An aspartate set among exposed leucines marks this helical site on a CopY family transcriptional regulator. The binder is a nanobody, numbered sequentially along its chain rather than by an antibody scheme. All structures and changes in binding described here are computed, and none has been checked by experiment.

Target: MPTSATEATPAQTPPRHGYMTDKDRYLDRLKRIEGQVRGVHRMVADEQYCIDILTQVSALTRALQAVALGLLDDHLKHCVLEAAHAGGDDADAKIKEATDAINRLVRS

Starting nanobody: QVQLQESGGGLVQAGGSLRLSCVASGRTSGIYLTVWFRQAPGKERKFVAAITILSTFYAESVKGRFTISRDNAKNTVHLQMNSLKPEDTAVYYCHSWTLETNEHYWGKGTQVTVSS

Predicted starting complex, target first:
Amino acid sequence: MPTSATEATPAQTPPRHGYMTDKDRYLDRLKRIEGQVRGVHRMVADEQYCIDILTQVSALTRALQAVALGLLDDHLKHCVLEAAHAGGDDADAKIKEATDAINRLVRS
Amino acid sequence: QVQLQESGGGLVQAGGSLRLSCVASGRTSGIYLTVWFRQAPGKERKFVAAITILSTFYAESVKGRFTISRDNAKNTVHLQMNSLKPEDTAVYYCHSWTLETNEHYWGKGTQVTVSS
């Protein structure tokens, strides 16, 4: 089965100096979050003051939530483009389908 | 509940500008997505523009001419429409979606008429 992830190779390769891919941006954010987790682990191991640890956990939580919202927003972008092509009741249905899926993920 | 009210429609000459507003009232916290649709006489309703917390999106037919923006303090989403064409004539509807409660709200629409 061919994967078309690279099918637009000439159009997929804008100058890297001017752009990062969505994947690259998420990986960079997750790499920083990995460091934050290791930092919290060290703070606990070193028995640092609990309020300082909780402050860092709060920052880590917000960072991860930002990644989650970005992923959901990217999914909505795809569905909005489908709705733009569908028209009529199909456009409304595409929006509802995407929002139902996102709501299930958020509430789980 | 949330209630949506569109305003700012009217009659304008081709090449002119209008600014539509969608004011949300009620329990508006949690609105994540607001969409402008339009429906011309005898035609299907079509996507125009959308705004989320992070991004804006536009139909190809309006890119460069329309701008969607949000004023969180007033719970208002705006659609600035420049370089209007007779083809933009339609009833414009505002639609909002609340992320956590998964509720969908529609305004009653505002008429935009662009004369040549």
């Amino acid at each position: 089965m061919p994967t078309s992830a690279t099918e637009a190779t000439p159009a997929q390769t804008p100058p890297r100096h001017g752009y990062m891919t969505d994947k690259d941006r998420y990986l960079d954010r997750l790499k920083r979050i990995e460091g934050q987790v290791r930092g919290v682990h060290r703070m606990v191991a070193d028995e640092q003051y609990c309020i300082d640890i909780l402050t860092q956990v709060s920052a880590l939580t917000r960072a991860l939530q930002a990644v989650a919202l970005g992923l959901l927003d990217d999914h909505l972008k795809h569905c909005v483009l489908e709705a733009a092509h569908a028209g009529g009741d199909d456009a409304d249905a595409k929006i509802k389908e995407a929002t139902d899926a996102i709501n299930r993920l958020v509430r789980s | 509940q949330v209630q949506l009210q569109e305003s700012g429609g009217g009659l304008v000459q081709a090449g002119g500008s209008l600014r539509l507003s969608c004011v949300a009232s009620g329990r508006t916290s949690g609105i994540y997505l607001t969409v402008w649709f339009r429906q011309a006489p005898g035609k299907e309703r079509k996507f125009v523009a959308a705004i989320t917390i992070l991004s804006t999106f536009y139909a190809e037919s309006v890119k460069g001419r329309f701008t969607i923006s949000r004023d969180n303090a007033k719970n208002t989403v705006h659609l600035q429409m420049n370089s209007l064409k007779p083809e933009d004539t339609a009833v414009y509807y505002c639609h909002s979606w609340t992320l956590e409660t998964n509720e969908h709200y529609w305004g009653k629409g505002t008429q935009v008429t662009v004369s040549s």

At the start, the nanobody's CDR1 and CDR2 loops meet that aspartate, target D73, while CDR3 lies along target T99 to N103. Each step alters the current lead, and only improvements carry forward. Substitutions are always in the binder, and the residues they touch are the target's.

What does L33H/F57G/N102K do, given that L33 grazes L76, I95 and T99, F57 rests on K77 and V80, and N102 hydrogen-bonds to D100?

Prediction: The variant is a poorer predicted binder, with no reliable placement on the target. Losing the ring over V80 may contribute.

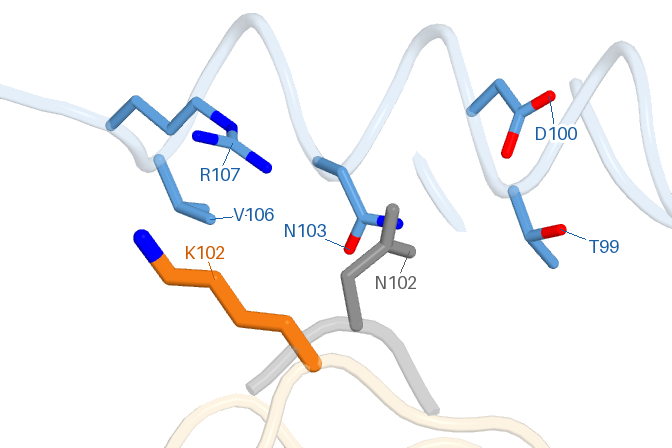
N102K near target D100 and N103, with the old side chain gray, the new one orange and target residues blue. Dashes in these pictures mark polar contacts in a single prediction; the text counts only contacts that most of the models share.

How does F57V/W97I fare, replacing the rings that cover K77 and V80, and T99 and I102, respectively?

Prediction: The pair is predicted to be tolerated, and the current lead stays. V57 touches V80 and L81, I97 keeps T99, and binder Y32 reaches I102 but loses its D73 bond. Gains and losses may cancel.

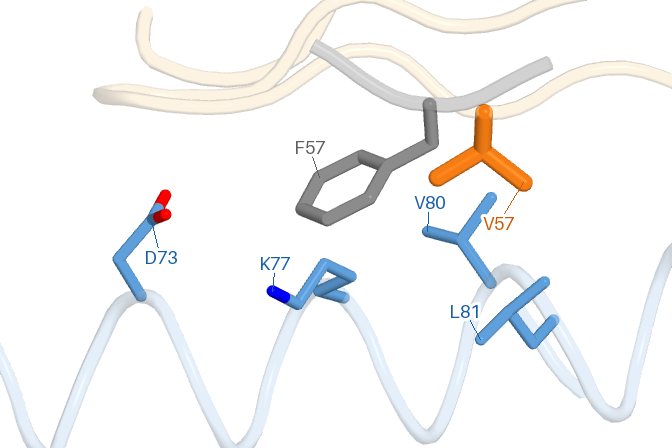
F57V beside target K77, V80 and L81.

Binder S55 hydrogen-bonds to D73, F57 covers K77 and V80, and E100 makes a backbone hydrogen bond to N103. What follows from S55R/F57D/E100V?

Prediction: Predicted affinity is lower, and the binding geometry is uncertain. A carboxylate may be a poor neighbor for nonpolar V80.

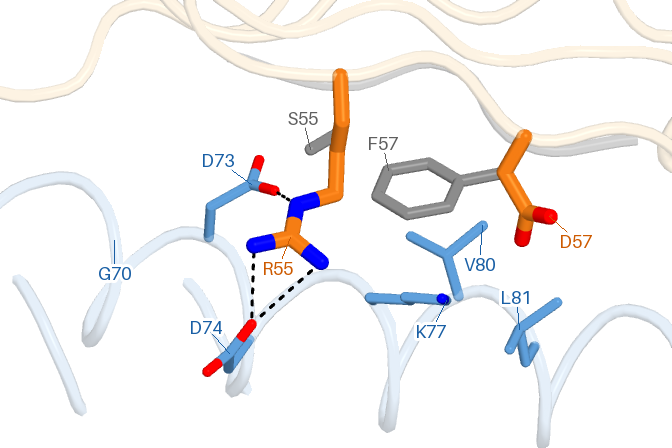
S55R/F57D near target D73, K77 and V80.

What about L33Y/T101V/H104E, where L33 skims L76, I95 and T99, T101 brushes N103, and H104 hydrogen-bonds to T99?

Prediction: This set is predicted to destabilize the complex, and no clear arrangement emerges. Both steps placing a polar ring at position 33 fare poorly, though neither isolates it.

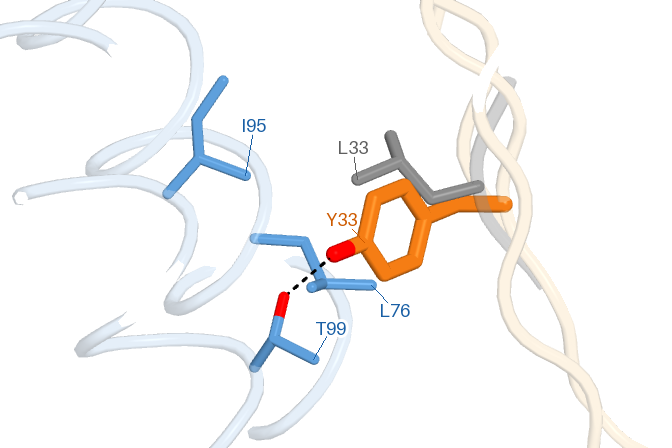
L33Y among target L76, I95 and T99.

Binder Y32 hydrogen-bonds to D73 and leans on L76, while T101 hardly reaches N103. How does Y32F/T101P compare?

Prediction: Predicted affinity is about the same, so neither is kept. F32, lacking the hydroxyl, touches L72 instead, and a new backbone bond from binder I53 to D73 may compensate.

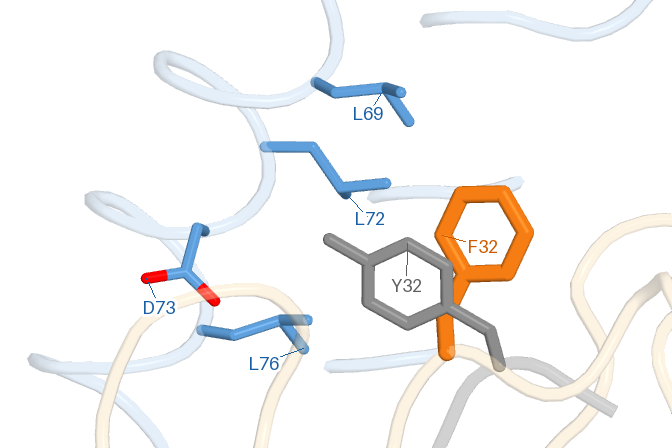
Y32F beside target L72, D73 and L76.

What comes of L54F/N102A/H104F, when L54 lies against L69 and D73, N102 bonds to D100, and H104 bonds to T99?

Prediction: Little change in binding is expected, and the current lead stands. The nanobody shifts, with F54 adding a backbone bond to D73, A102 touching N103, and F104 meeting I95 and K96. These contacts may offset the lost hydrogen bonds.

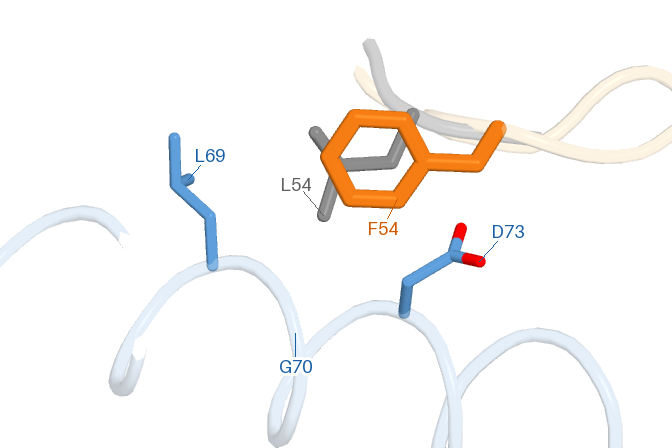
L54F near target L69, G70 and D73.

Binder T52 and S55 both hydrogen-bond to D73, as N102 does to D100. What is the effect of T52V/S55L/N102E?

Prediction: The variant is expected to be a weaker binder and cannot be placed with confidence. Plausibly, D73 misses its hydroxyl partners and D100 repels the glutamate.

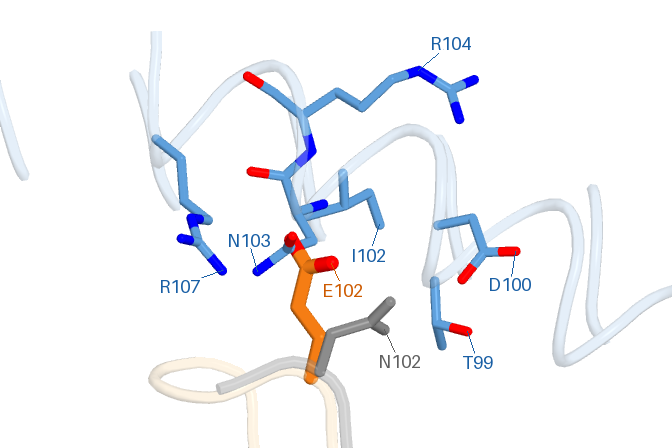
N102E laid onto the earlier design's pose, near target D100, N103 and R107.

How does T52N/T101N do, with asparagine replacing the threonine bonded to D73 and the one brushing N103?

Prediction: The pair is predicted to be damaging, leaving the contacts unresolved. Asparagine can also donate hydrogen bonds, so threonine's shape may matter at position 52.

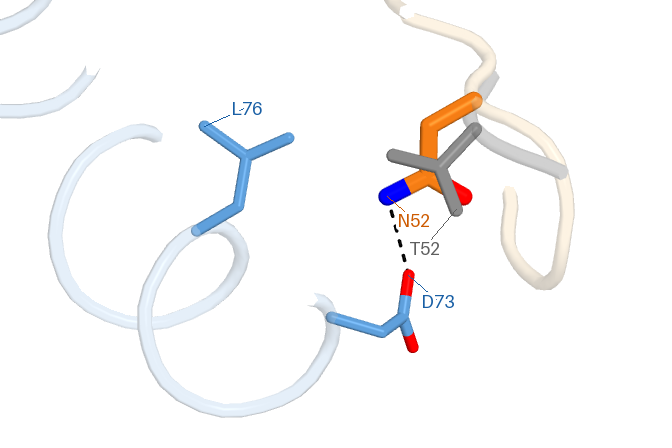
T52N beside target D73 and L76.

Binder Y32 contacts D73 and L76, V35 has no steady partner, and F57 covers K77 and V80. What happens with Y32V/V35F/F57R?

Prediction: Predicted affinity is far higher, and this becomes the current lead. V32 keeps L76, R57 lies on V80 and L81, and F35 reaches V80, A83 and I95. The ring probably fills a hydrophobic space that valine left open, although all three substitutions share the result.

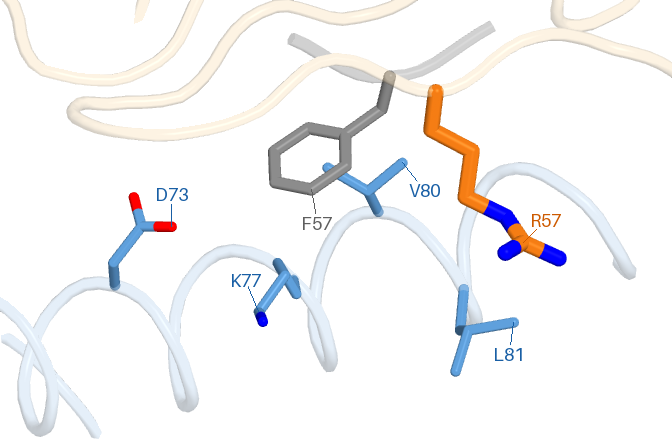
F57R near target K77, V80 and L81.

What does L54A/L99F do, given that L54 touches L69 and D73, while L99 touches L72 and V106 and makes a backbone bond to N103?

Prediction: A much weaker binder is expected, with no dependable bound structure. Alanine may give up useful packing, or phenylalanine may crowd its neighbors.

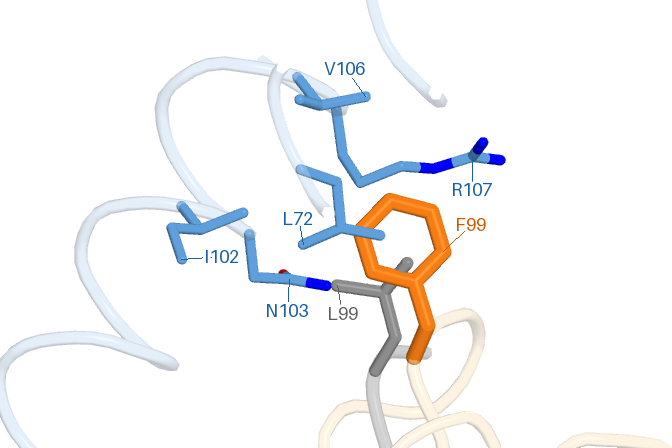
L99F among target L72, I102 and V106.

Binder G30 makes no lasting contact, W97 rests on L76, T99 and I102, and N102 bonds to D100 and touches N103. How does G30S/W97Y/N102L fare?

Prediction: The set is predicted to stabilize the complex and is carried forward. S30 remains unengaged. Y97 keeps T99 and I102 and hydrogen-bonds to N103, while L102 makes a backbone bond to N103 and extends to V106 and R107. Both seem suited to this partly polar, partly greasy helix.

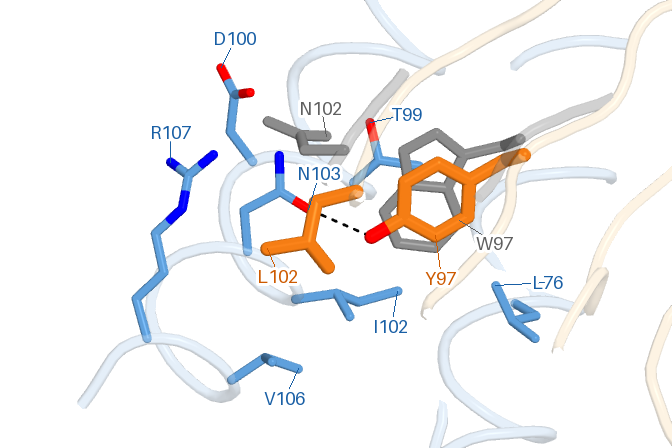
W97Y/N102L along target T99, I102, N103, V106 and R107.

What of I53S/S55A/Y97I, when I53 nestles against L69, L72 and L76, S55 touches K77, and Y97 engages T99, I102 and N103?

Prediction: Predicted affinity is far lower, and no trustworthy complex emerges. Serine probably cannot cover the leucines, and isoleucine lacks the hydroxyl available to N103.

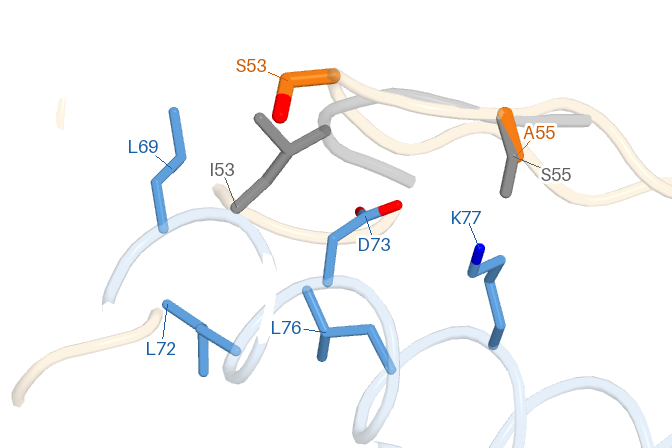
I53S/S55A overlaid on the earlier design's pose, near target L69, L72, L76 and K77.

Binder Y97 hydrogen-bonds to N103, and L102 spans N103, V106 and R107. What results from the reversion Y97W/L102N?

Prediction: This is a poorer predicted binder. W97 regains L76 and N102 its D100 bond, but these positions lose their bonds to N103 and their reach to V106 and R107. Since binder S30 remains, the earlier gain appears to rest on this pair.

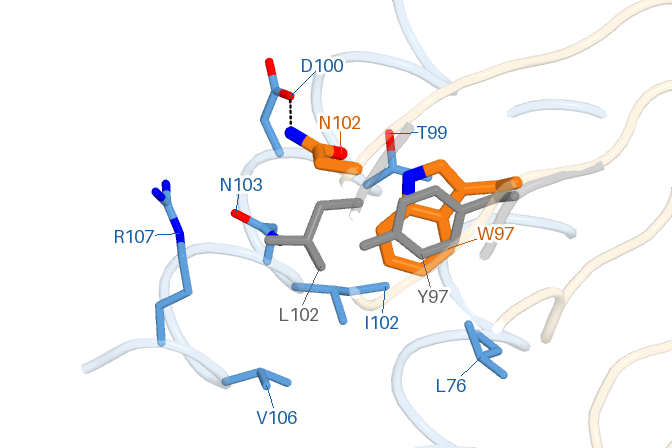
Y97W/L102N near target L76, D100, N103 and V106.

How does F35Y/L99F compare, with F35 seated against V80, A83 and I95, and L99 now only grazing L72, I102 and V106?

Prediction: It is predicted to be severely damaging, with no settled placement. A hydroxyl may be costly in that nonpolar patch, but L99F also featured in an earlier large loss and could be responsible.

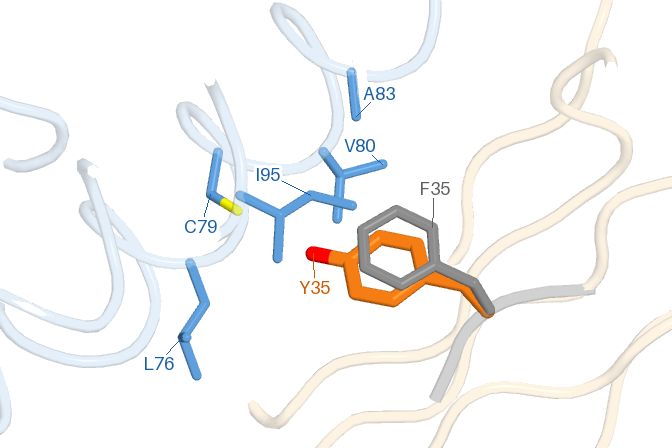
F35Y superimposed on the earlier design's pose, among target V80, A83 and I95.

Neither binder T28 nor Y58 holds a steady contact with the target. What does T28I/Y58A bring?

Prediction: The pair is predicted to be advantageous and joins the current lead. Neither new residue engages the target, and although binder E44 regains G88, the contacts do not really explain the gain.

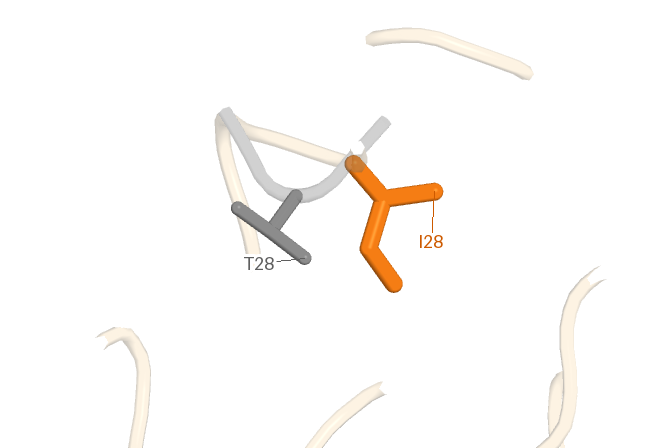
T28I, with no target residue close enough to draw.

What follows from F35D/I53V/L99I, where F35 meets V80, A83 and I95, I53 covers L69, L72 and L76, and L99 skims L72, I102 and V106?

Prediction: The variant is a far poorer predicted binder whose position is unclear. Burying a charge at position 35 is the likeliest cost, perhaps compounded by shortening residue 53.

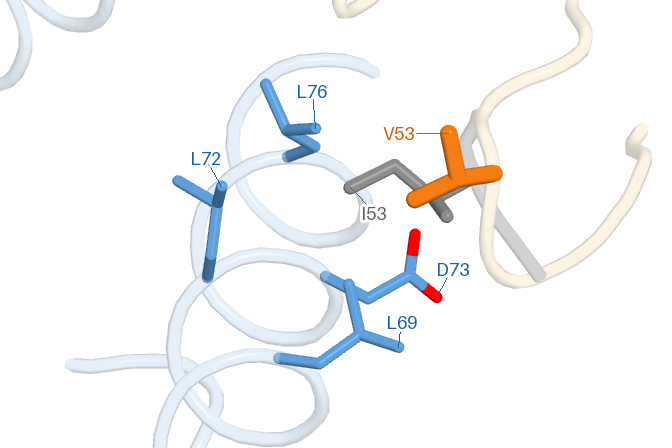
I53V laid onto the earlier design's pose, beside target L69, L72 and L76.

Binder F35 sits on V80, A83 and I95, and L102 on N103, V106 and R107. What happens when F35V/L102N restores their starting residues?

Prediction: Predicted affinity is much lower, without a credible bound arrangement. The loss exceeds that of the previous step containing L102N, which suggests that F35 matters.

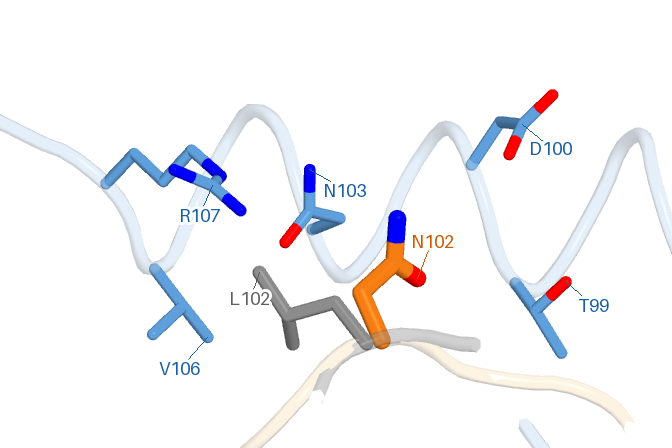
L102N near target D100, N103, V106 and R107.

How does I53L/Y97R fare, altering the isoleucine on L69, L72 and L76 and the tyrosine on T99, I102 and N103?

Prediction: It is predicted to destabilize the complex greatly, and new contacts cannot be assigned. Arginine may bring charge too near I102, or leucine's different branching may fit poorly.

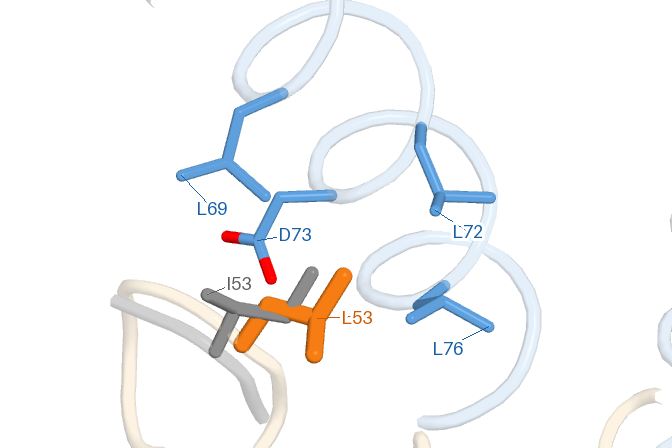
I53L beside target L69, L72, D73 and L76.

Binder T52 and the backbone of L54 hydrogen-bond to D73, and Y97 to N103. What does T52I/L54R/Y97Q do?

Prediction: This is expected to be a far weaker binder, with no well-defined pose. Removing both a hydroxyl beside D73 and the ring over T99 and I102 is a plausible cause.

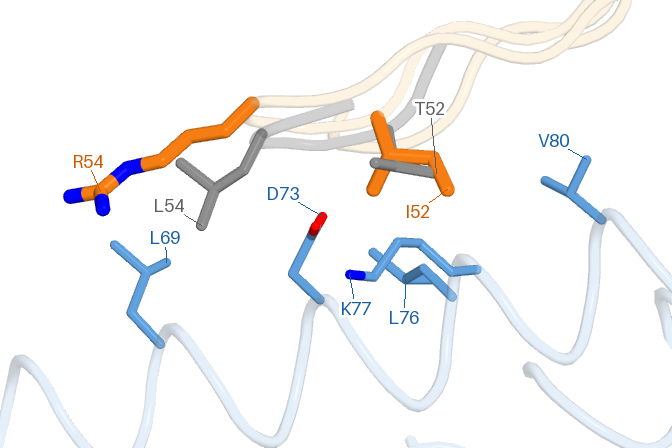
T52I/L54R overlaid on the earlier design's pose, near target L69, D73, L76 and K77.

The best design carries T28I/G30S/Y32V/V35F/F57R/Y58A/W97Y/N102L. Its interface is modelled with confidence, and its predicted affinity is far higher than at the start.

Final nanobody: QVQLQESGGGLVQAGGSLRLSCVASGRISSIVLTFWFRQAPGKERKFVAAITILSTRAAESVKGRFTISRDNAKNTVHLQMNSLKPEDTAVYYCHSYTLETLEHYWGKGTQVTVSS

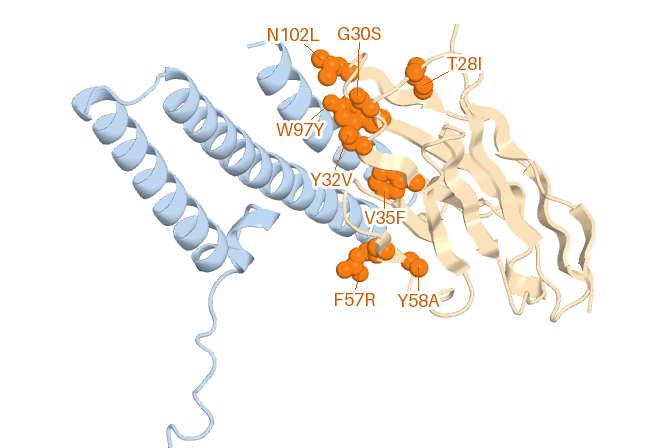
The final complex, with the target pale blue, the binder pale orange and side chains that differ from the start as orange spheres.

The predictions favor close hydrophobic packing around a few polar anchors. On the binder, that means phenylalanine at 35 against target V80, A83 and I95, isoleucine at 53 on the leucine cluster, and threonine at 52 joining the CDR2 backbone in bonding to target D73. Tyrosine at 97 and leucine at 102 together suit the helix around target N103. Binder framework residues F37, F47 and R45, the last salt-bridged to target D92, also support the interface but are never varied.

Binder positions 32 and 57 appear more permissive, although sets with glycine or aspartate at 57 fare poorly. Because substitutions come in groups, each preference remains an inference. With that caution, the predictions favor avoiding small or polar residues at 35, replacements for T52 or I53, polar rings at 33, arginine or glutamine at 97, and phenylalanine at 99.